The target is an archaeal multi-ubiquitin domain-containing protein, or possibly a single domain of it.

Target sequence: MQIENEQCTRHFNIFVNARRHSWEDKTINYSQVVDLAFPPPHGPNEVFTVQYSRGPKENREGTLVEGQEVEIKSGMVFDVTRTDKS

Starting nanobody, numbered sequentially along the chain: QVQLVESGGGVVQPGRSLRLSCAASGSISKLNAIGWYRQAPGKQRELVASIITGANAINYADSVKGRFTISRDNSKNTMYLQMNSLKPEDTAVYYCYARAGYYYYYYSGSYKDYWGQGTQVTVSS

Structure prediction before any mutation:
Amino acid sequence: MQIENEQCTRHFNIFVNARRHSWEDKTINYSQVVDLAFPPPHGPNEVFTVQYSRGPKENREGTLVEGQEVEIKSGMVFDVTRTDKS
Amino acid sequence: QVQLVESGGGVVQPGRSLRLSCAASGSISKLNAIGWYRQAPGKQRELVASIITGANAINYADSVKGRFTISRDNSKNTMYLQMNSLKPEDTAVYYCYARAGYYYYYYSGSYKDYWGQGTQVTVSS
Repeated sequence: MQIENEQCTRHFNIFVNARRHSWEDKTINYSQVVDLAFPPPHGPNEVFTVQYSRGPKENREGTLVEGQEVEIKSGMVFDVTRTDKS
Repeated sequence: QVQLVESGGGVVQPGRSLRLSCAASGSISKLNAIGWYRQAPGKQRELVASIITGANAINYADSVKGRFTISRDNSKNTMYLQMNSLKPEDTAVYYCYARAGYYYYYYSGSYKDYWGQGTQVTVSS
């Protein structure tokens, strides 16, 4: 038996702040993208804006907000901006 | 619902090695991140090593690169920190850390941070 073989694991190549990642799910959520860009934990005053482009046909670009997830495809680009509340 | 229990800390001489273990219990089927942090007296808690699990993206603090190795055994819900060539400046309380998402059914993209109680590592001649 192929234990946990590669055929059961889908990998998508995505870019987060220009860094390539091999992501193992067809979806990604806000928190996961932020963690890829800026390793947790995060400070209480840090605010993250997540923008994406080159997404799937039905959702090619947009802003990903807290509590949301999006379907991905290989080549999808995420740009994460960190700001401090003032 | 995640409980983290560290073990493996102690007092060692410079140049020696220690291996820290962190056993996770509870509902950790969808961990987003795991890692080790440390805090020396009078200093802020700092990242030592982390894994972003969906991408297996590993990060190390510059001060430990080449000496420390983070790893995990998913079948045992356990992560490890192998600490080689220990130096006095590595003396600190080491904390196991996990970031878990809520169950998919309720809130996509939600998460919670979990910390262990810490284990003391002292490197002294």

Nothing here has been tested in an assay, so every structure and every effect on binding is a computed prediction.

Q: The binder's Y97, in CDR3, rests against the target's loop prolines P40 and P41. With Y97R, how would this candidate fare relative to the starting design?

A: Likely far worse. The model can no longer place the binder on the target with confidence. Proline rings make good partners for a flat aromatic side chain, and a flexible, charged arginine is probably a poor substitute. The starting sequence remains the working design.

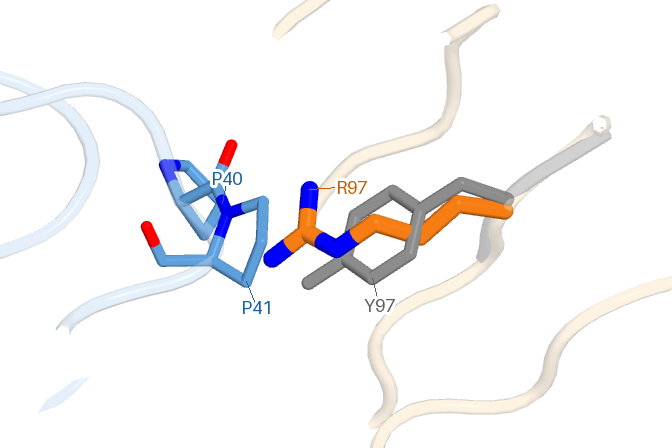
Y97R laid onto the earlier pose near target P40 and P41, with the old side chain gray, the new one orange and target residues blue. Here and below, any dashes link polar atoms that lie close in one sampled model; the text goes by what most predictions agree on, which may be fewer bonds.

Q: In CDR2, the binder's I52 sits against D35 and L36 of the target's helix. Is I52L harmful or helpful?

A: Very harmful, apparently, and no reliable binding arrangement emerges. Leucine is as large and about as hydrophobic as isoleucine, but it branches one carbon farther from the backbone. That suggests this spot depends on precise shape. I52 stays.

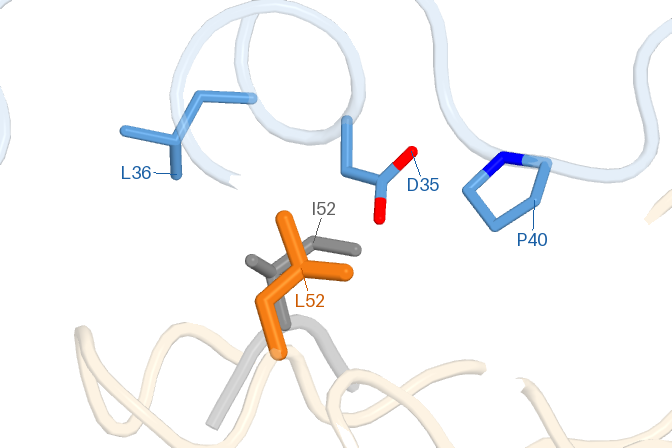
I52L beside the target's D35, L36 and P40.

Q: The binder's D113, late in CDR3, only grazes the target's P41. Does D113S strengthen the hold on the target?

A: No, predicted binding gets much weaker, and the binder's position becomes uncertain. So faint a contact doesn't explain the loss. The aspartate may help to hold CDR3 in shape, but that is a guess. The change is dropped.

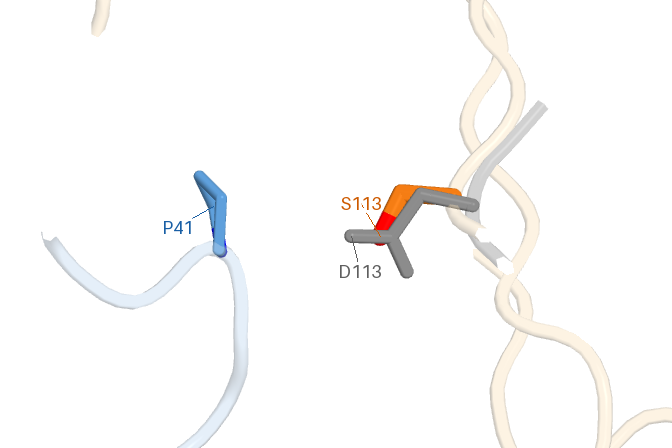
D113S near the target's P41.

Q: Y104, in the binder's CDR3, has no lasting contact with the target. Does Y104R damage binding?

A: It doesn't; predicted binding is stable. The arginine finds no regular partner either, although the binder's nearby Y102 now leans on the target's N29. A position that stays clear of the target can plausibly take quite different chemistry. With no gain, the working design keeps Y104.

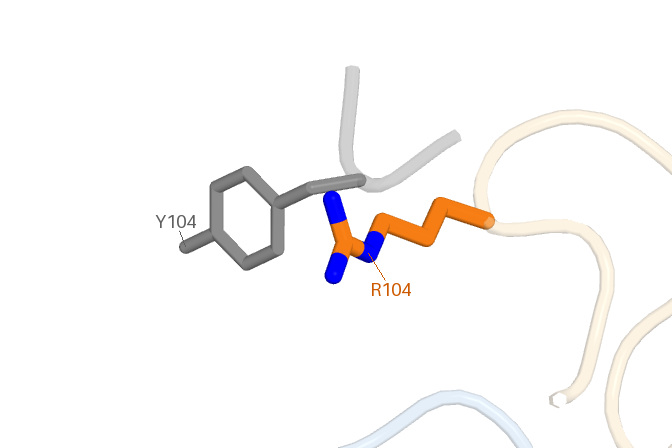
Y104R, with the old binder laid onto the new pose and no target residue close enough to draw.

Q: Back at the binder's Y97, the ring that lies against target P40 and P41, would Y97D make binding stronger?

A: No, it is expected to weaken sharply, and the model settles on no trustworthy complex. Aspartate is short and charged, with little surface to offer the prolines. Since both charges fare badly here, the missing ring is a likelier cause than the sign of the charge. Y97 is retained.

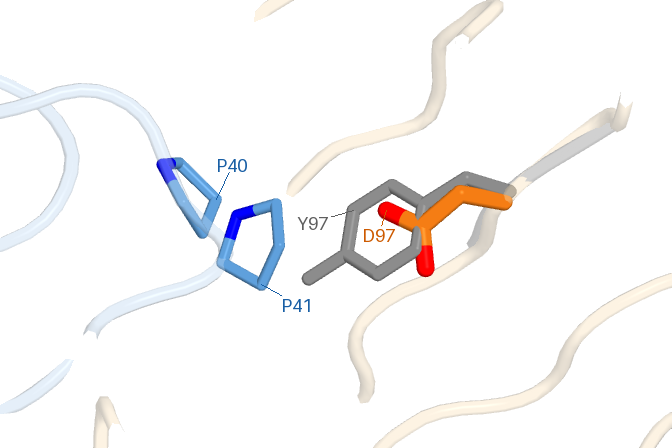
Y97D laid onto the earlier pose, next to the target's P40 and P41.

Q: The binder's R99, in CDR3, forms a salt bridge with the target's D35 and presses against both D35 and P40. How does the R99K candidate bind compared with the working design?

A: Far more tightly, by prediction. Lysine keeps the salt bridge and the packing, and adds a hydrogen bond to S31 on the same target helix. Its compact amino group probably fits between S31 and D35 better than arginine's broad, flat tip. R99K enters the working design.

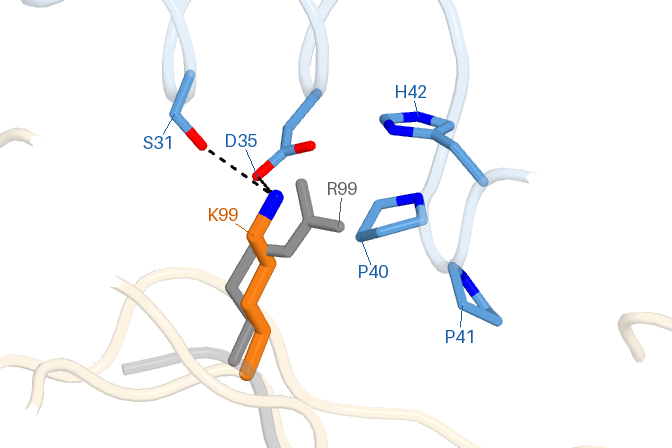
R99K among the target's S31, D35, P40, P41 and H42.

Q: A55, in the binder's CDR2, nestles against H21 and W23 on a target strand. How would a candidate with A55S fare against the updated working design?

A: Likely worse. Serine still touches both rings, and the binder's N56 even gains a hydrogen bond to the target's E24. The contacts alone don't account for the decline, though a hydroxyl may be costly to bury where a plain methyl group sat. Alanine stays.

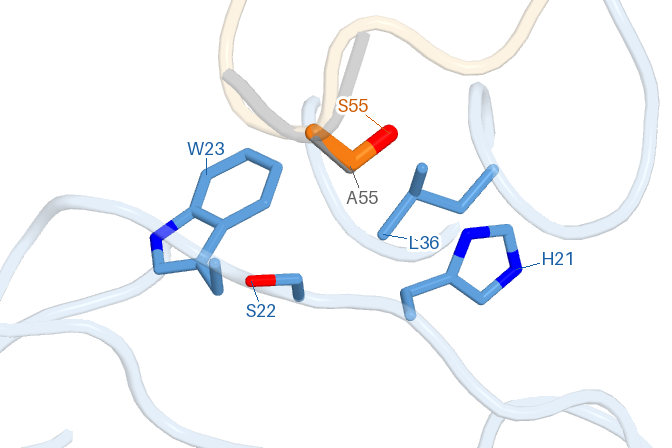
A55S with the target's H21, S22, W23 and L36.

Q: The binder's N59, also in CDR2, lies against the target's P39. Is N59A a help or a harm?

A: A harm, according to the prediction. Alanine makes no consistent contact with the target. It seems too short to reach P39, leaving that end of the proline loop less well covered. The working design keeps N59.

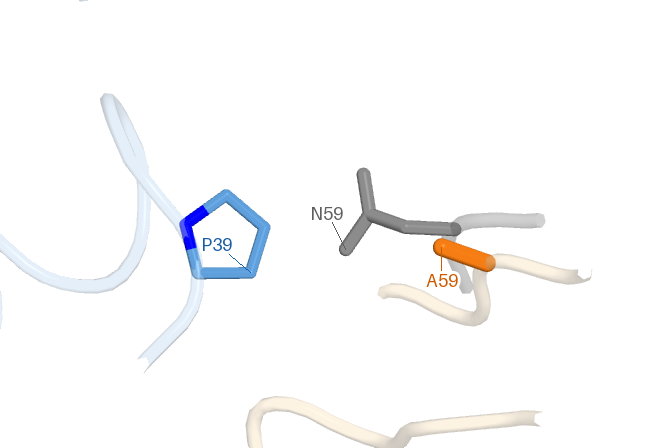
N59A near the target's P39.

Q: The binder's K99 now bridges to target D35, hydrogen-bonds to S31 and lies along D35 and P40. Does K99H tighten the binder's grip?

A: No, modelled binding gets much weaker. Histidine still touches P40 and hydrogen-bonds to D35, but the salt bridge and the bond to S31 are gone. The binder's N32 picks up a hydrogen bond to S31, while its A55 loses target H21 and its N59 loses P39. Shorter and mostly uncharged, histidine probably cannot anchor the helix as lysine or arginine does. K99 stays.

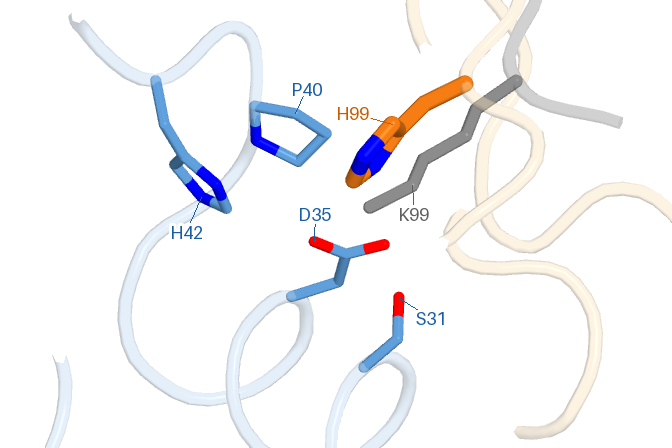
K99H with the target's S31, D35, P40 and H42.

Q: In CDR1, the binder's N32 hydrogen-bonds to the target's D35. Does N32Q hurt binding?

A: It doesn't; predicted binding improves. Glutamine keeps the bond to D35, adds hydrogen bonds to the side chain and backbone of target S31, and rests against the target's own Q32. The binder's framework residue L47 also comes into contact with P39. One extra methylene apparently lets the same amide group reach more of the helix. N32Q joins R99K in the working design.

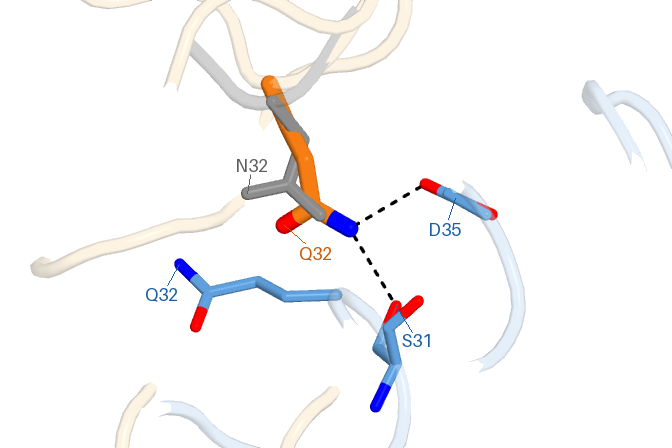
The binder's N32Q facing the target's S31, Q32 and D35.

Q: Y103, in the binder's CDR3, hydrogen-bonds to D25 in a target loop. If the binder carried Y103K, would binding get stronger?

A: No, it is predicted to stay about the same. The hydrogen bond disappears, and lysine forms no lasting contact despite the acid nearby. The tyrosine's bond therefore seems to contribute little, and putting a positive charge near an aspartate does not guarantee a salt bridge. The change is not kept.

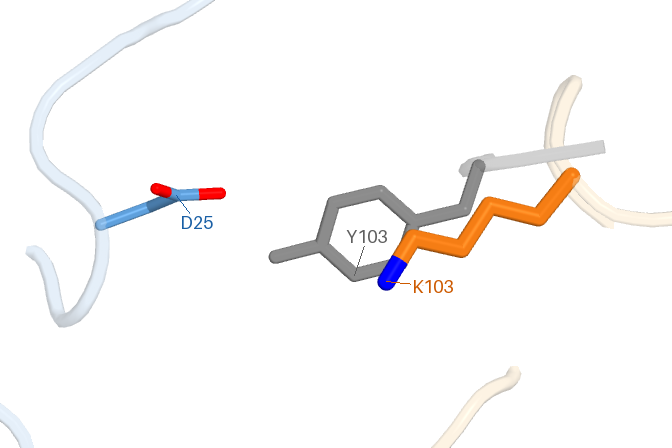
Y103K near the target's D25.

Q: With Y97L replacing the binder's tyrosine against target P40 and P41, how does the candidate bind compared with the working design?

A: Much more weakly, in the model, which cannot dock it convincingly. Leucine is uncharged and hydrophobic, yet it fares badly just as arginine and aspartate do. The prolines appear to need something particular to tyrosine, most plausibly its broad aromatic face. Y97 remains.

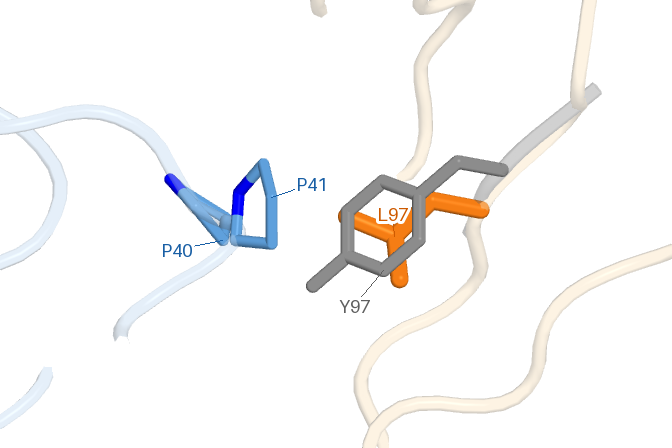
Y97L beside the target's P40 and P41.

Q: The binder's G54, in CDR2, makes a backbone-to-backbone hydrogen bond with the target's E24. How would G54S fare relative to the working design?

A: Likely far worse. Serine touches the target's W23, but the backbone bond is lost and the binder's neighbouring A55 parts from H21. Having no side chain, glycine can adopt unusual backbone angles and approach very closely. Even a small addition probably pushes this loop out of position, so G54 is kept.

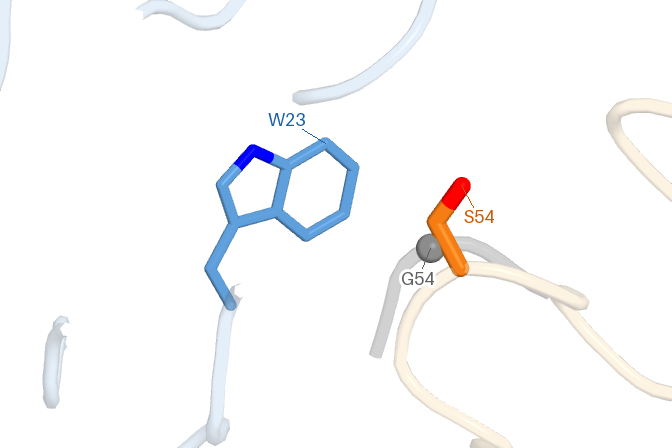
G54S next to the target's W23.

Q: The binder's Y106, in CDR3, makes no persistent contact with the target. Is Y106R harmful or helpful?

A: Neither, apparently. Arginine also stays out of contact. As with position 104, this part of the loop seems to lie outside the interface, where a new charge has nothing to pair with. The working design is unchanged.

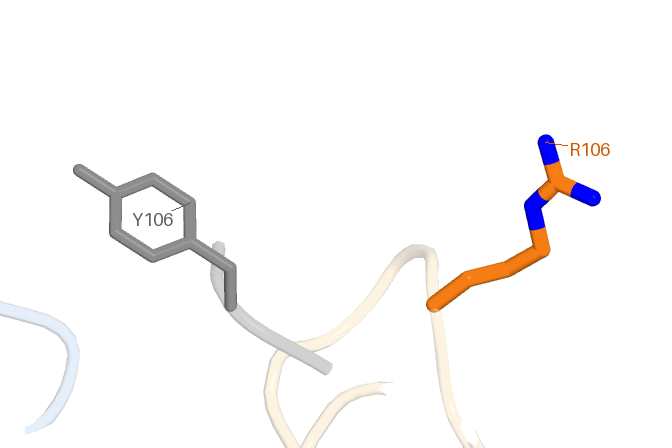
Y106R, with the old binder laid onto the new pose and no target residue within drawing range.

Q: The binder's A55 tucks its methyl group against target H21 and W23. Does A55R strengthen binding?

A: No, computed binding gets far weaker, with no dependable placement of the binder. The target's acidic E24 and D25 are close by, but a long, charged side chain probably cannot fit the snug space beside the rings. A55 is retained.

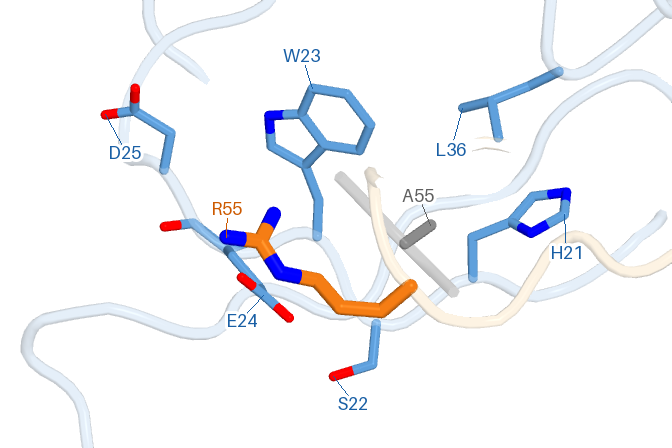
A55R laid onto the earlier pose, among the target's H21, S22, W23, E24, D25 and L36.

Q: The working design has gained N32Q since serine was tried in place of the binder's A55, which touches target H21 and W23. Does A55S damage binding in this background?

A: It does; predicted binding suffers again. This time serine keeps contact with W23 but loses H21. Taken with the arginine result, this points to a site that prefers a side chain both small and nonpolar. The change is set aside.

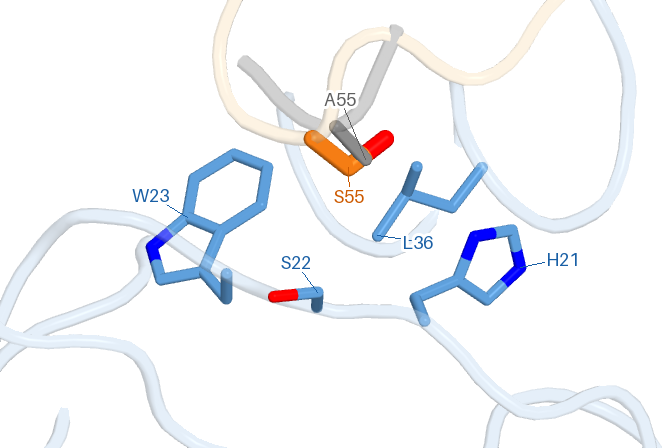
A55S in the N32Q background, with the target's H21, S22, W23 and L36.

Q: The binder's Y102, in CDR3, just brushes the target's N29. Would Y102K make binding stronger?

A: Yes, it is expected to get stronger. Lysine forms salt bridges with the target's D25 and E69 and a hydrogen bond to T27. The tyrosine made little use of this acidic, polar patch, whereas a flexible side chain with a positive tip appears well placed to engage it. Y102K is carried into the working design.

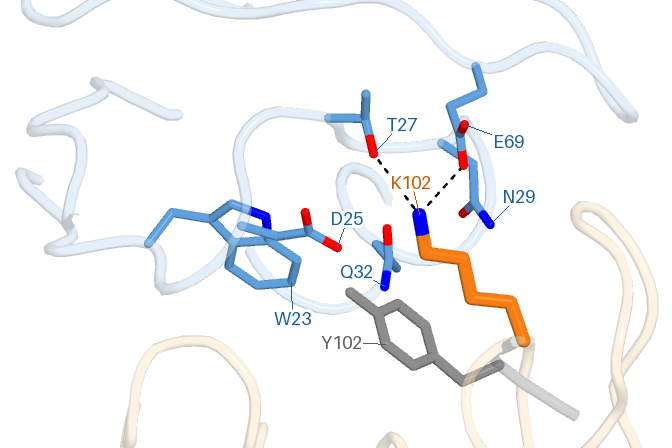
Y102K with the target's W23, D25, T27, N29, Q32 and E69.

Q: S50, in the binder's CDR2, makes only glancing contact with the target's P39. How does the S50R candidate bind compared with the working design?

A: Far more weakly, by prediction, and no credible bound arrangement is found. A light contact need not mean there is spare room. Arginine probably crowds the proline loop, which offers no negative charge in compensation. S50 stays.

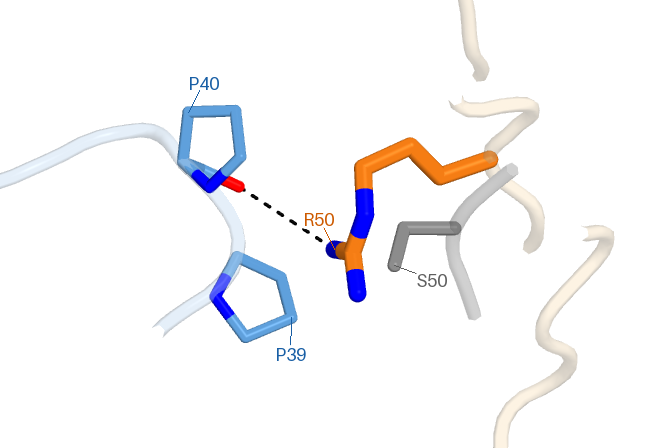
S50R near the target's P39 and P40.

The best design overall carries N32Q/R99K/Y102K. It is predicted to bind far better than the starting nanobody, with a confidently modelled interface.

Final sequence: QVQLVESGGGVVQPGRSLRLSCAASGSISKLQAIGWYRQAPGKQRELVASIITGANAINYADSVKGRFTISRDNSKNTMYLQMNSLKPEDTAVYYCYAKAGKYYYYYSGSYKDYWGQGTQVTVSS

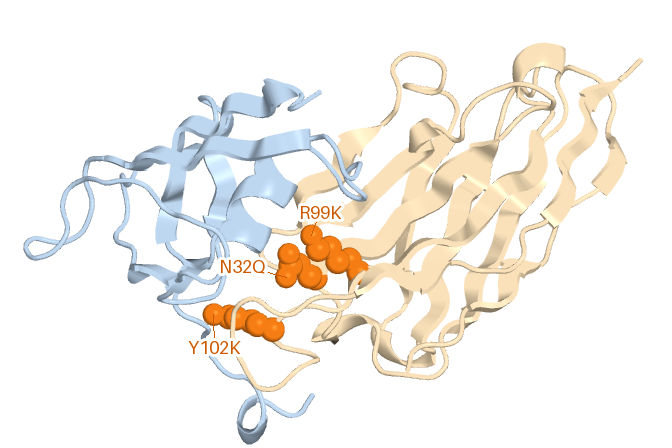
The whole final complex, with the target pale blue, the binder pale orange and the side chains that differ from the start as orange spheres.

For this target, the predictions favor a binder that covers the P39 to P41 loop with close-fitting surfaces. Binder Y97 appears essential there, accompanied by framework residues Y37, L47 and W115, while N59 needs enough length to reach P39. At the target's helix, they favor lysine at binder position 99 and glutamine at 32, both engaging S31 and D35, with isoleucine at 52 against D35 and L36.

Along the target's H21 to E24 stretch, the binder does best staying small, with glycine at 54 for the backbone bond and alanine at 55 against the rings. The acidic patch at target D25 and E69 favors lysine at binder position 102, while added positive charge at 103, 104 or 106 brings no predicted gain.

The changes to avoid are removing the ring at binder position 97, giving up the positive charge at 99, altering the branching at 52, adding bulk at 50, 54 or 55, and making 55 polar. Binder D113 is also best left alone, even though it hardly meets the target.